# Fitting a minibinder to a coffee F-box protein

A tryptophan sits near the end of our target, an F-box domain-containing protein from Coffea, in a largely helical site where greasy side chains meet arginines.

Here is the target: MANAQKWSSGTSILSLPTEVLFEVLARVASSSSTDLFRAKLCCKLFNEVSDAKNIYQRVSLDKFEIVPWQKNHKVSSFLKKCRESKNSEALYRKGVVDFFSDKHEDSALENLEEAANSGHADAAYALGIIYIFVGGDEFFPKGMRLLMKSRILKGRVSLCRQKLRALLRMIWVNGSRILCF

And here is the starting minibinder: RRKKRIKRFLREYRINYFLFFLELLDKFENNDDDDDSEESFEKFLKKPHKEGKKFEKLFEKKLKKPDDDDDDDEEELLKVFIKFLAEFYKRIQ

Backbone model:
Amino acid sequence: MANAQKWSSGTSILSLPTEVLFEVLARVASSSSTDLFRAKLCCKLFNEVSDAKNIYQRVSLDKFEIVPWQKNHKVSSFLKKCRESKNSEALYRKGVVDFFSDKHEDSALENLEEAANSGHADAAYALGIIYIFVGGDEFFPKGMRLLMKSRILKGRVSLCRQKLRALLRMIWVNGSRILCF
Amino acid sequence: RRKKRIKRFLREYRINYFLFFLELLDKFENNDDDDDSEESFEKFLKKPHKEGKKFEKLFEKKLKKPDDDDDDDEEELLKVFIKFLAEFYKRIQ
């Protein structure tokens, strides 16, 4: 059952300059995707403004499942918009899933590289390990540099590793069912 | 039928490789060794990396030519996988 947030007539938020409204909705999106979707239901203006690329770039994906996030056509379309808008978490999740699902390896690396370059710590760590795996004179040094850079804060590195381990286990569970022939 | 089983096996190997590699990184970072140099880190990873590189090379060849029915490629991939596990197992203990 969807909960629509009502925006009563008479609020001053509808009179804001467009640029300010974009920033307000971007901050709402980064805090709660649920609240963003509620705002989309309030009126045509919020629906149209919340379709902007900077909104999809900043929306929080905390409420979306990491691995089976492409099973729902509506969710898949939303997450695709996030990736097209350079949402770092969306790029990270897609990159890891694609790399370990034996699909689109080059685009998986591009997604992870873009997320890492935007400052996404989990993506930088995962990319470092993937570069070690790819190896060779080009990628092994890149991987070492990323891993050494990530180790500046050992507590953060441990969290990055835990998140990657959890993501890989989710991918593994789906793969093991195929292998149980 | 064998190609489908090989592709499934390669995907499972890749995931297991990285899960074991994460265990290796846990071991290295939890050893209370104060030598955090790139040289020390590289030395710890040398043999597992060499075996992982061999696997990646064979894996990439298989991805580019999935219809190739060379049984020697399948056996070689399995041998490299076993060597990779052995190198990581030694370091995790």

Nobody has measured binding here: every structure and effect is a model's prediction.

That tryptophan is the target's Trp172. The binder's first helix runs past it, then past the target's Phe100, Phe133 and Arg161, while its second helix covers the target's Phe140 and Met144. All swaps are in the 93-residue binder, so higher residue numbers belong to the target. Each mutant is built on the running best and compared with it.

## 1. Positions 17, 23 and 25

We begin with aspartate in place of Tyr17, glutamine in place of Glu23 and phenylalanine in place of Leu25. Predicted binding is far weaker. Originally, Tyr17 lies against the target's Phe133, Glu23 pairs with Arg165 and Leu25 touches Ile129. The mutant cannot be placed reliably, so we have no new contacts to inspect.

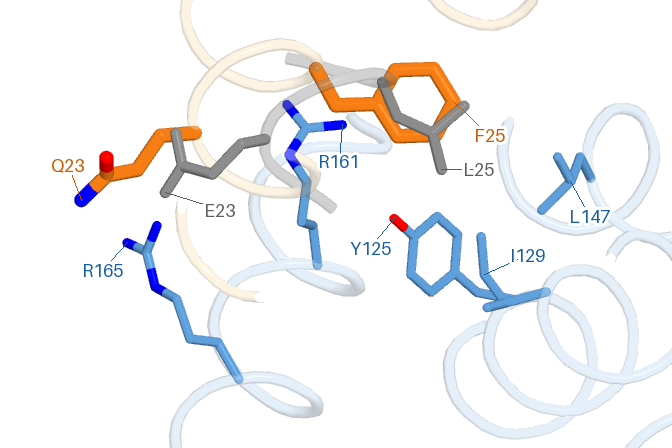
Phenylalanine in place of Leu25 and glutamine in place of Glu23 near the target's Tyr125, Ile129, Arg161 and Arg165, with old side chains gray, new ones orange and target residues blue. Throughout, dashed lines are the polar contacts of just the one model drawn; the text counts only contacts that most of the models share.

## 2. Positions 12, 17 and 25

Next come methionines in place of Glu12 and Tyr17, and glutamate in place of Leu25. This mutant ranks higher and becomes the running best. Met12 keeps the contact with the target's Trp172, trading Leu179 for Gly175, and Met17 stays on Phe133. Where leucine touched Ile129, Glu25 adds a hydrogen bond to Tyr125 and a salt bridge with Arg161. That polar pairing plausibly helps, though the swaps share the credit.

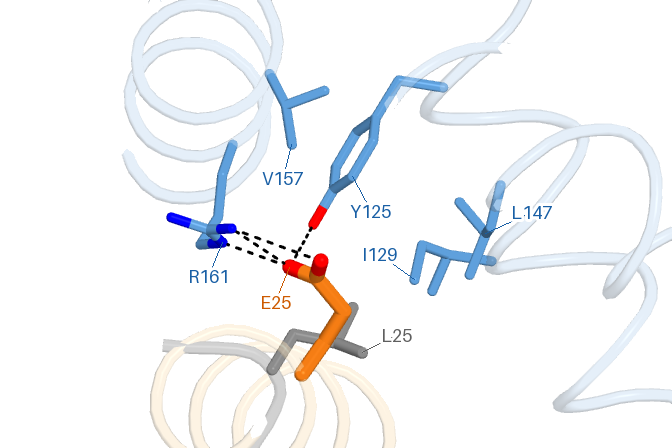
Glutamate in place of Leu25, with the target's Tyr125, Ile129 and Arg161.

## 3. Position 38

With aspartate in place of Glu38, computed binding goes down. The glutamate, on the second helix, rests against the target's Met144 and Met148, which aspartate only grazes. The charge is unchanged, so reach probably matters here.

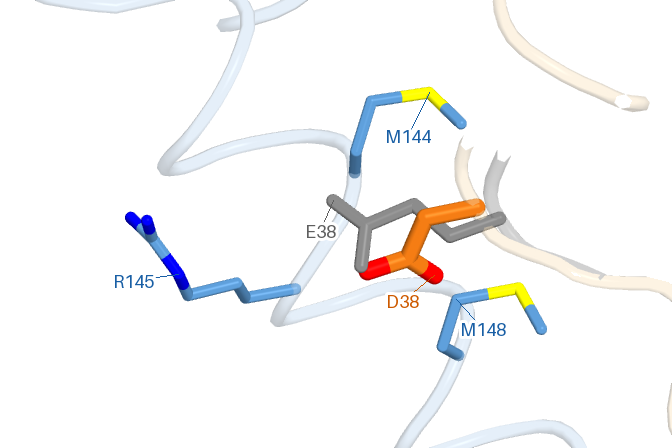
Aspartate in place of Glu38, beside the target's Met144 and Met148.

## 4. Position 48

Methionine in place of Pro48 is predicted to boost binding, and we carry it forward. Proline makes no lasting target contact, and methionine merely brushes Ile132 and Phe133. The pose shifts, however, and the binder's Arg11 gains a salt bridge with Asp102. Since proline lacks the backbone hydrogen that helices use for bonding, the benefit may come from a better-formed second helix.

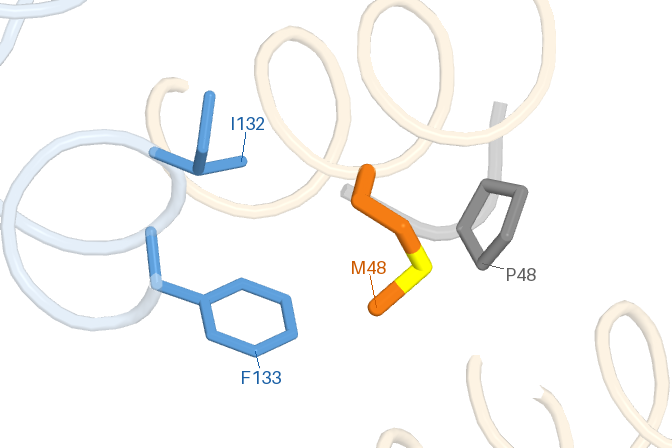
Methionine in place of Pro48 near the target's Ile132 and Phe133, with the old binder laid onto the new pose.

## 5. Position 49

Arginine in place of His49 underperforms in silico. Histidine hydrogen-bonds to the target's Asp137 and the backbone of Ile132. Arginine keeps a contact with Phe140 and touches Gly135, but makes neither bond. The compact ring seems better placed for them than a long, flexible chain.

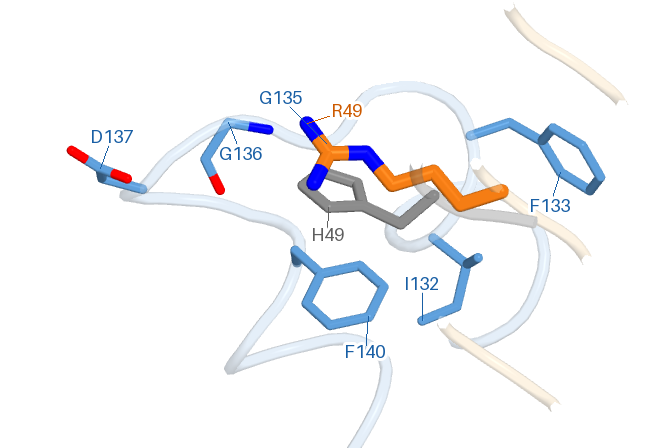
Arginine in place of His49, among the target's Ile132, Gly135, Asp137 and Phe140.

## 6. Positions 7, 15 and 22

Now take arginine in place of Lys7, leucine in place of Ile15 and proline in place of Leu22. The mutant ranks far lower. Position 7 has no steady contact either way. In a shifted pose, Leu15 adds the target's Ile129 and Phe133 to its Phe100 contact. Pro22 loses leucine's whole footprint across Tyr125, Ile129, Arg161, Leu164 and Arg165. A mid-helix proline is the likeliest cause, although it is not tested alone.

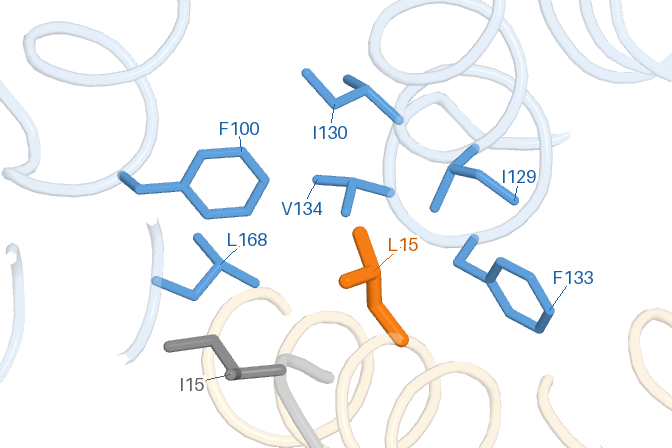
Leucine in place of Ile15 near the target's Phe100, Ile129 and Phe133, with the old binder laid onto the new pose.

## 7. Position 45

With methionine in place of Leu45, predicted binding is stronger, giving us a new running best. Leucine touches the target's Met144 and Leu147; methionine keeps both and extends to Ile132 and Phe140. A longer, unbranched side chain appears to fill this hydrophobic patch more completely.

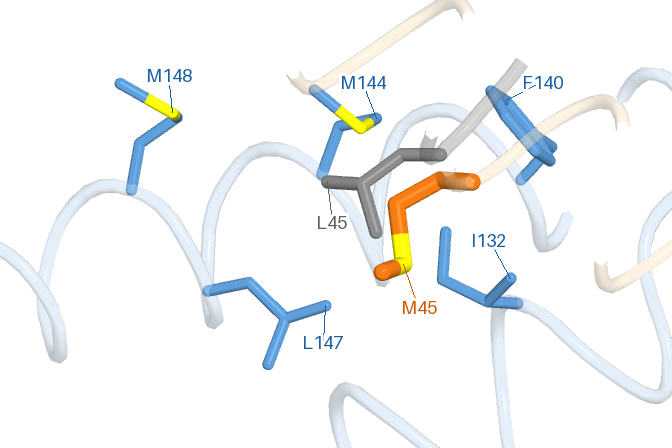
Methionine in place of Leu45, against the target's Ile132, Phe140, Met144 and Leu147.

## 8. Position 23

Lysine in place of Glu23 sends computed binding sharply down. In the running best, the glutamate only skims the target's Arg165, and so does lysine. Direct contact therefore explains little, but a positive charge beside that arginine may be repelled.

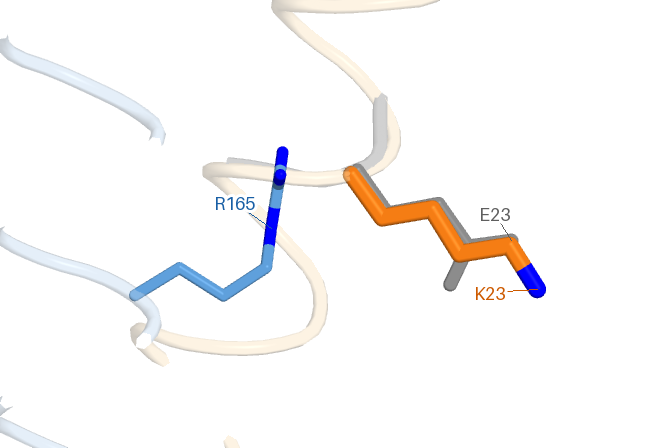
Lysine in place of Glu23, near the target's Arg165.

## 9. Positions 25, 26 and 42

Here we have aspartate in place of Glu25, serine in place of Asp26 and arginine in place of Glu42. Together they are predicted to diminish binding greatly. Asp25 retains the bonds to the target's Tyr125 and Arg161, even adding a salt bridge with Arg151. Ser26, though, forfeits the salt bridges with Arg161 and Arg165, and Arg42 keeps Met144 but loses Phe140. Removing negative charge from a positive surface may be costly.

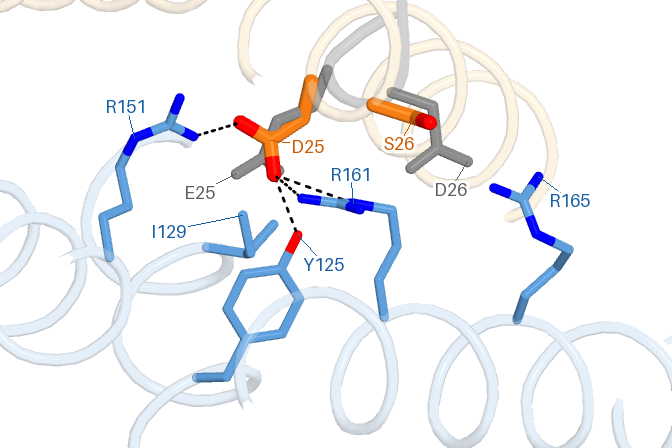
Aspartate in place of Glu25 and serine in place of Asp26, with the target's Tyr125, Arg151, Arg161 and Arg165.

## 10. Positions 12, 18 and 26

This mutant has arginine in place of Met12, threonine in place of Phe18 and glutamate in place of Asp26. It underperforms by a wide margin in silico. Arg12 stays on the target's Trp172 but leaves Gly175 and Ser176. Thr18 keeps Phe100 and Phe133 and touches Leu168, yet misses Ile129 and Ile130, suggesting an underfilled pocket. Glu26 retains the salt bridge with Arg165 and drops the one with Arg161. Any of these losses could contribute.

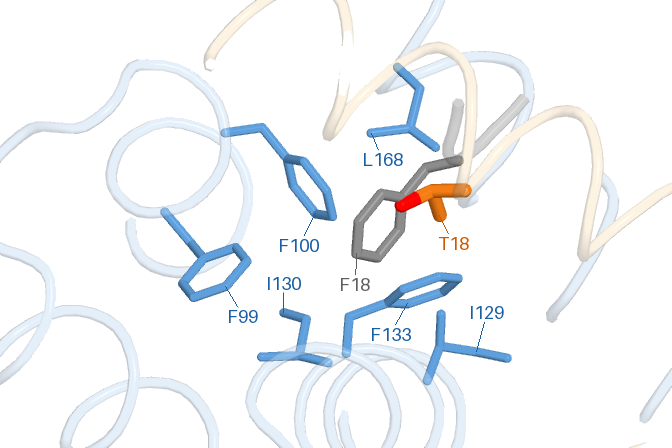
Threonine in place of Phe18, among the target's Phe100, Ile129, Ile130 and Phe133.

## 11. Position 15

Methionine in place of Ile15 makes predicted binding much weaker. Both side chains touch the target's Phe100, Leu168, Ile171 and Trp172, so those contacts don't explain the drop. Nearby, the binder's Met12 slips off Gly175 and Ser176. Perhaps isoleucine's particular shape seats this end of the helix.

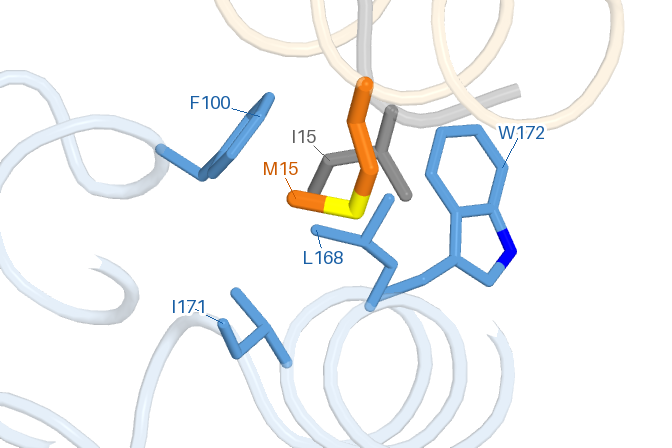
Methionine in place of Ile15, among the target's Phe100, Leu168, Ile171 and Trp172.

## 12. Positions 21, 52 and 56

Consider tryptophan in place of Phe21, lysine in place of Gly52 and methionine in place of Glu56. The result ranks much lower. All three original residues touch the target's Phe133, glycine only lightly. Trp21 adds Ile132 and Lys52 hydrogen-bonds to the Phe133 backbone, while Met56 loses contact. The binder's His49 also stops packing against Ile132, so the extra bulk may crowd this area.

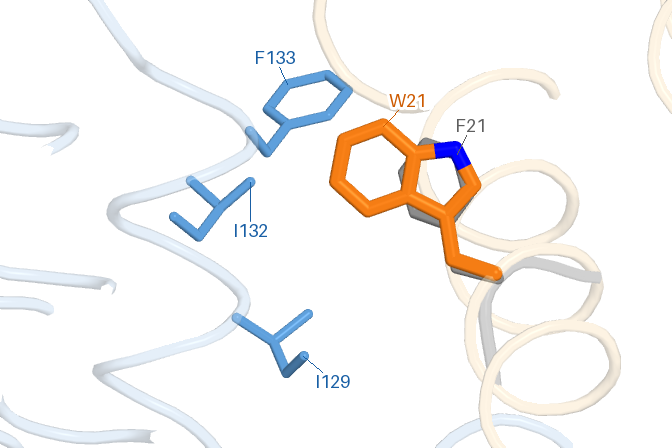
Tryptophan in place of Phe21, beside the target's Ile132 and Phe133.

## 13. Positions 42, 74 and 75

With alanine in place of Glu42, isoleucine in place of Glu74 and lysine in place of Glu75, computed binding falls steeply. Ala42 scarcely reaches the target's Phe140 and Met144, which glutamate covers. On the third helix, Ile74 loses the contact with Ile178, and position 75 has no steady partner before or after. Lost packing and lost negative charge are both plausible causes.

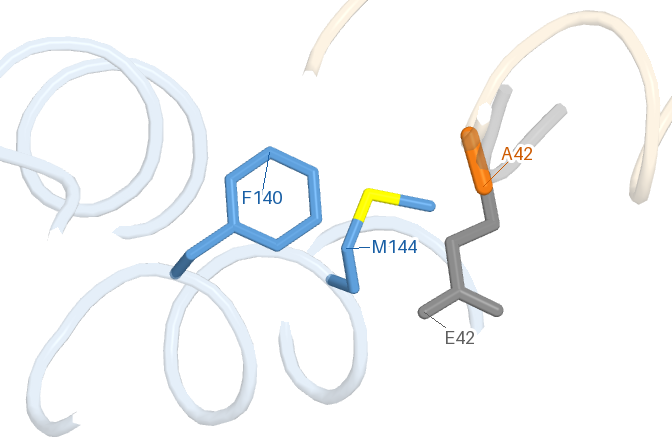
Alanine in place of Glu42, near the target's Phe140 and Met144.

## 14. Positions 25, 42 and 74

Now it is leucine in place of Glu25, aspartate in place of Glu42 and phenylalanine in place of Glu74. Predicted binding is far weaker. Leu25 can form neither the hydrogen bond to the target's Tyr125 nor the salt bridge with Arg161. Asp42 keeps Met144 but loses Phe140, and Phe74 leaves Ile178. This fits a preference for glutamate at 25 without isolating it.

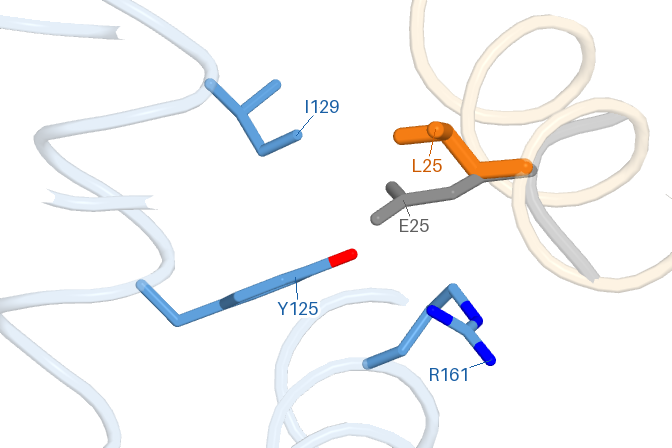
Leucine in place of Glu25, with the target's Tyr125, Ile129 and Arg161.

## 15. Position 74

Aspartate in place of Glu74 is predicted to diminish binding markedly. Like isoleucine and phenylalanine before it, aspartate fails to keep glutamate's contact with the target's Ile178. Charge alone seems insufficient, and length with flexibility may be what counts, though this small contact hardly explains so large a fall.

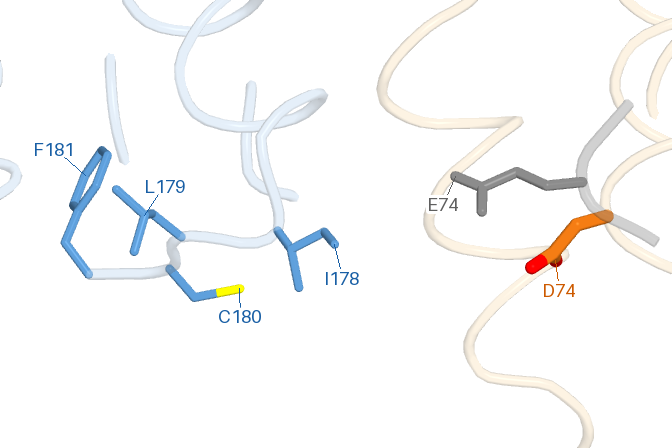
Aspartate in place of Glu74, near the target's Ile178 and Leu179.

## What this target wants

The best design overall is mutant 7, with methionines at 12, 17, 45 and 48 and glutamate at 25. It ranks far higher than the start, and its interface is predicted with confidence.

Its sequence is: RRKKRIKRFLRMYRINMFLFFLELEDKFENNDDDDDSEESFEKFMKKMHKEGKKFEKLFEKKLKKPDDDDDDDEEELLKVFIKFLAEFYKRIQ

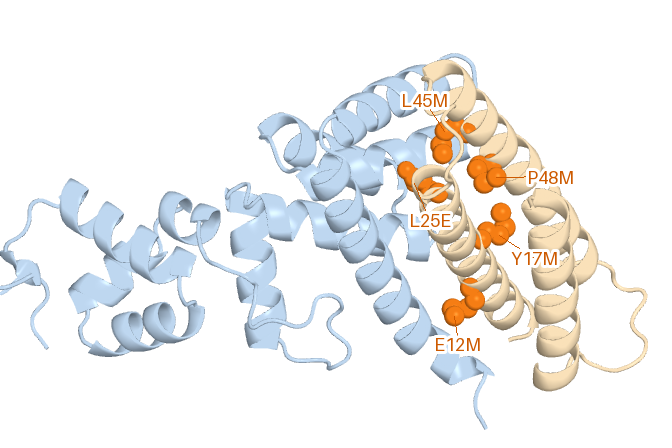
The whole final complex, with the target pale blue, the binder pale orange and side chains that differ from the start as orange spheres.

The predictions favor a hydrophobic face on the binder's first helix: Met12 and Ile15 by the target's Trp172, Phe18 among Phe100, Ile129, Ile130 and Phe133, and Leu22 against Tyr125 and Leu164. Beyond it they favor acids, with Glu25, Asp26 and Glu29 meeting the target's Arg151, Arg161 and Arg165. On the second helix, they prefer Met45 in the patch around Phe140 and Met144, His49 bonding to the target's backbone, and methionine over proline at 48.

Single swaps argue against shortening Glu38 or Glu74, and against methionine at 15, lysine at 23 or arginine at 49. Combined swaps suggest, less firmly, avoiding proline at 22, a small residue at 18, replacements for Glu42 and extra bulk around the target's Phe133.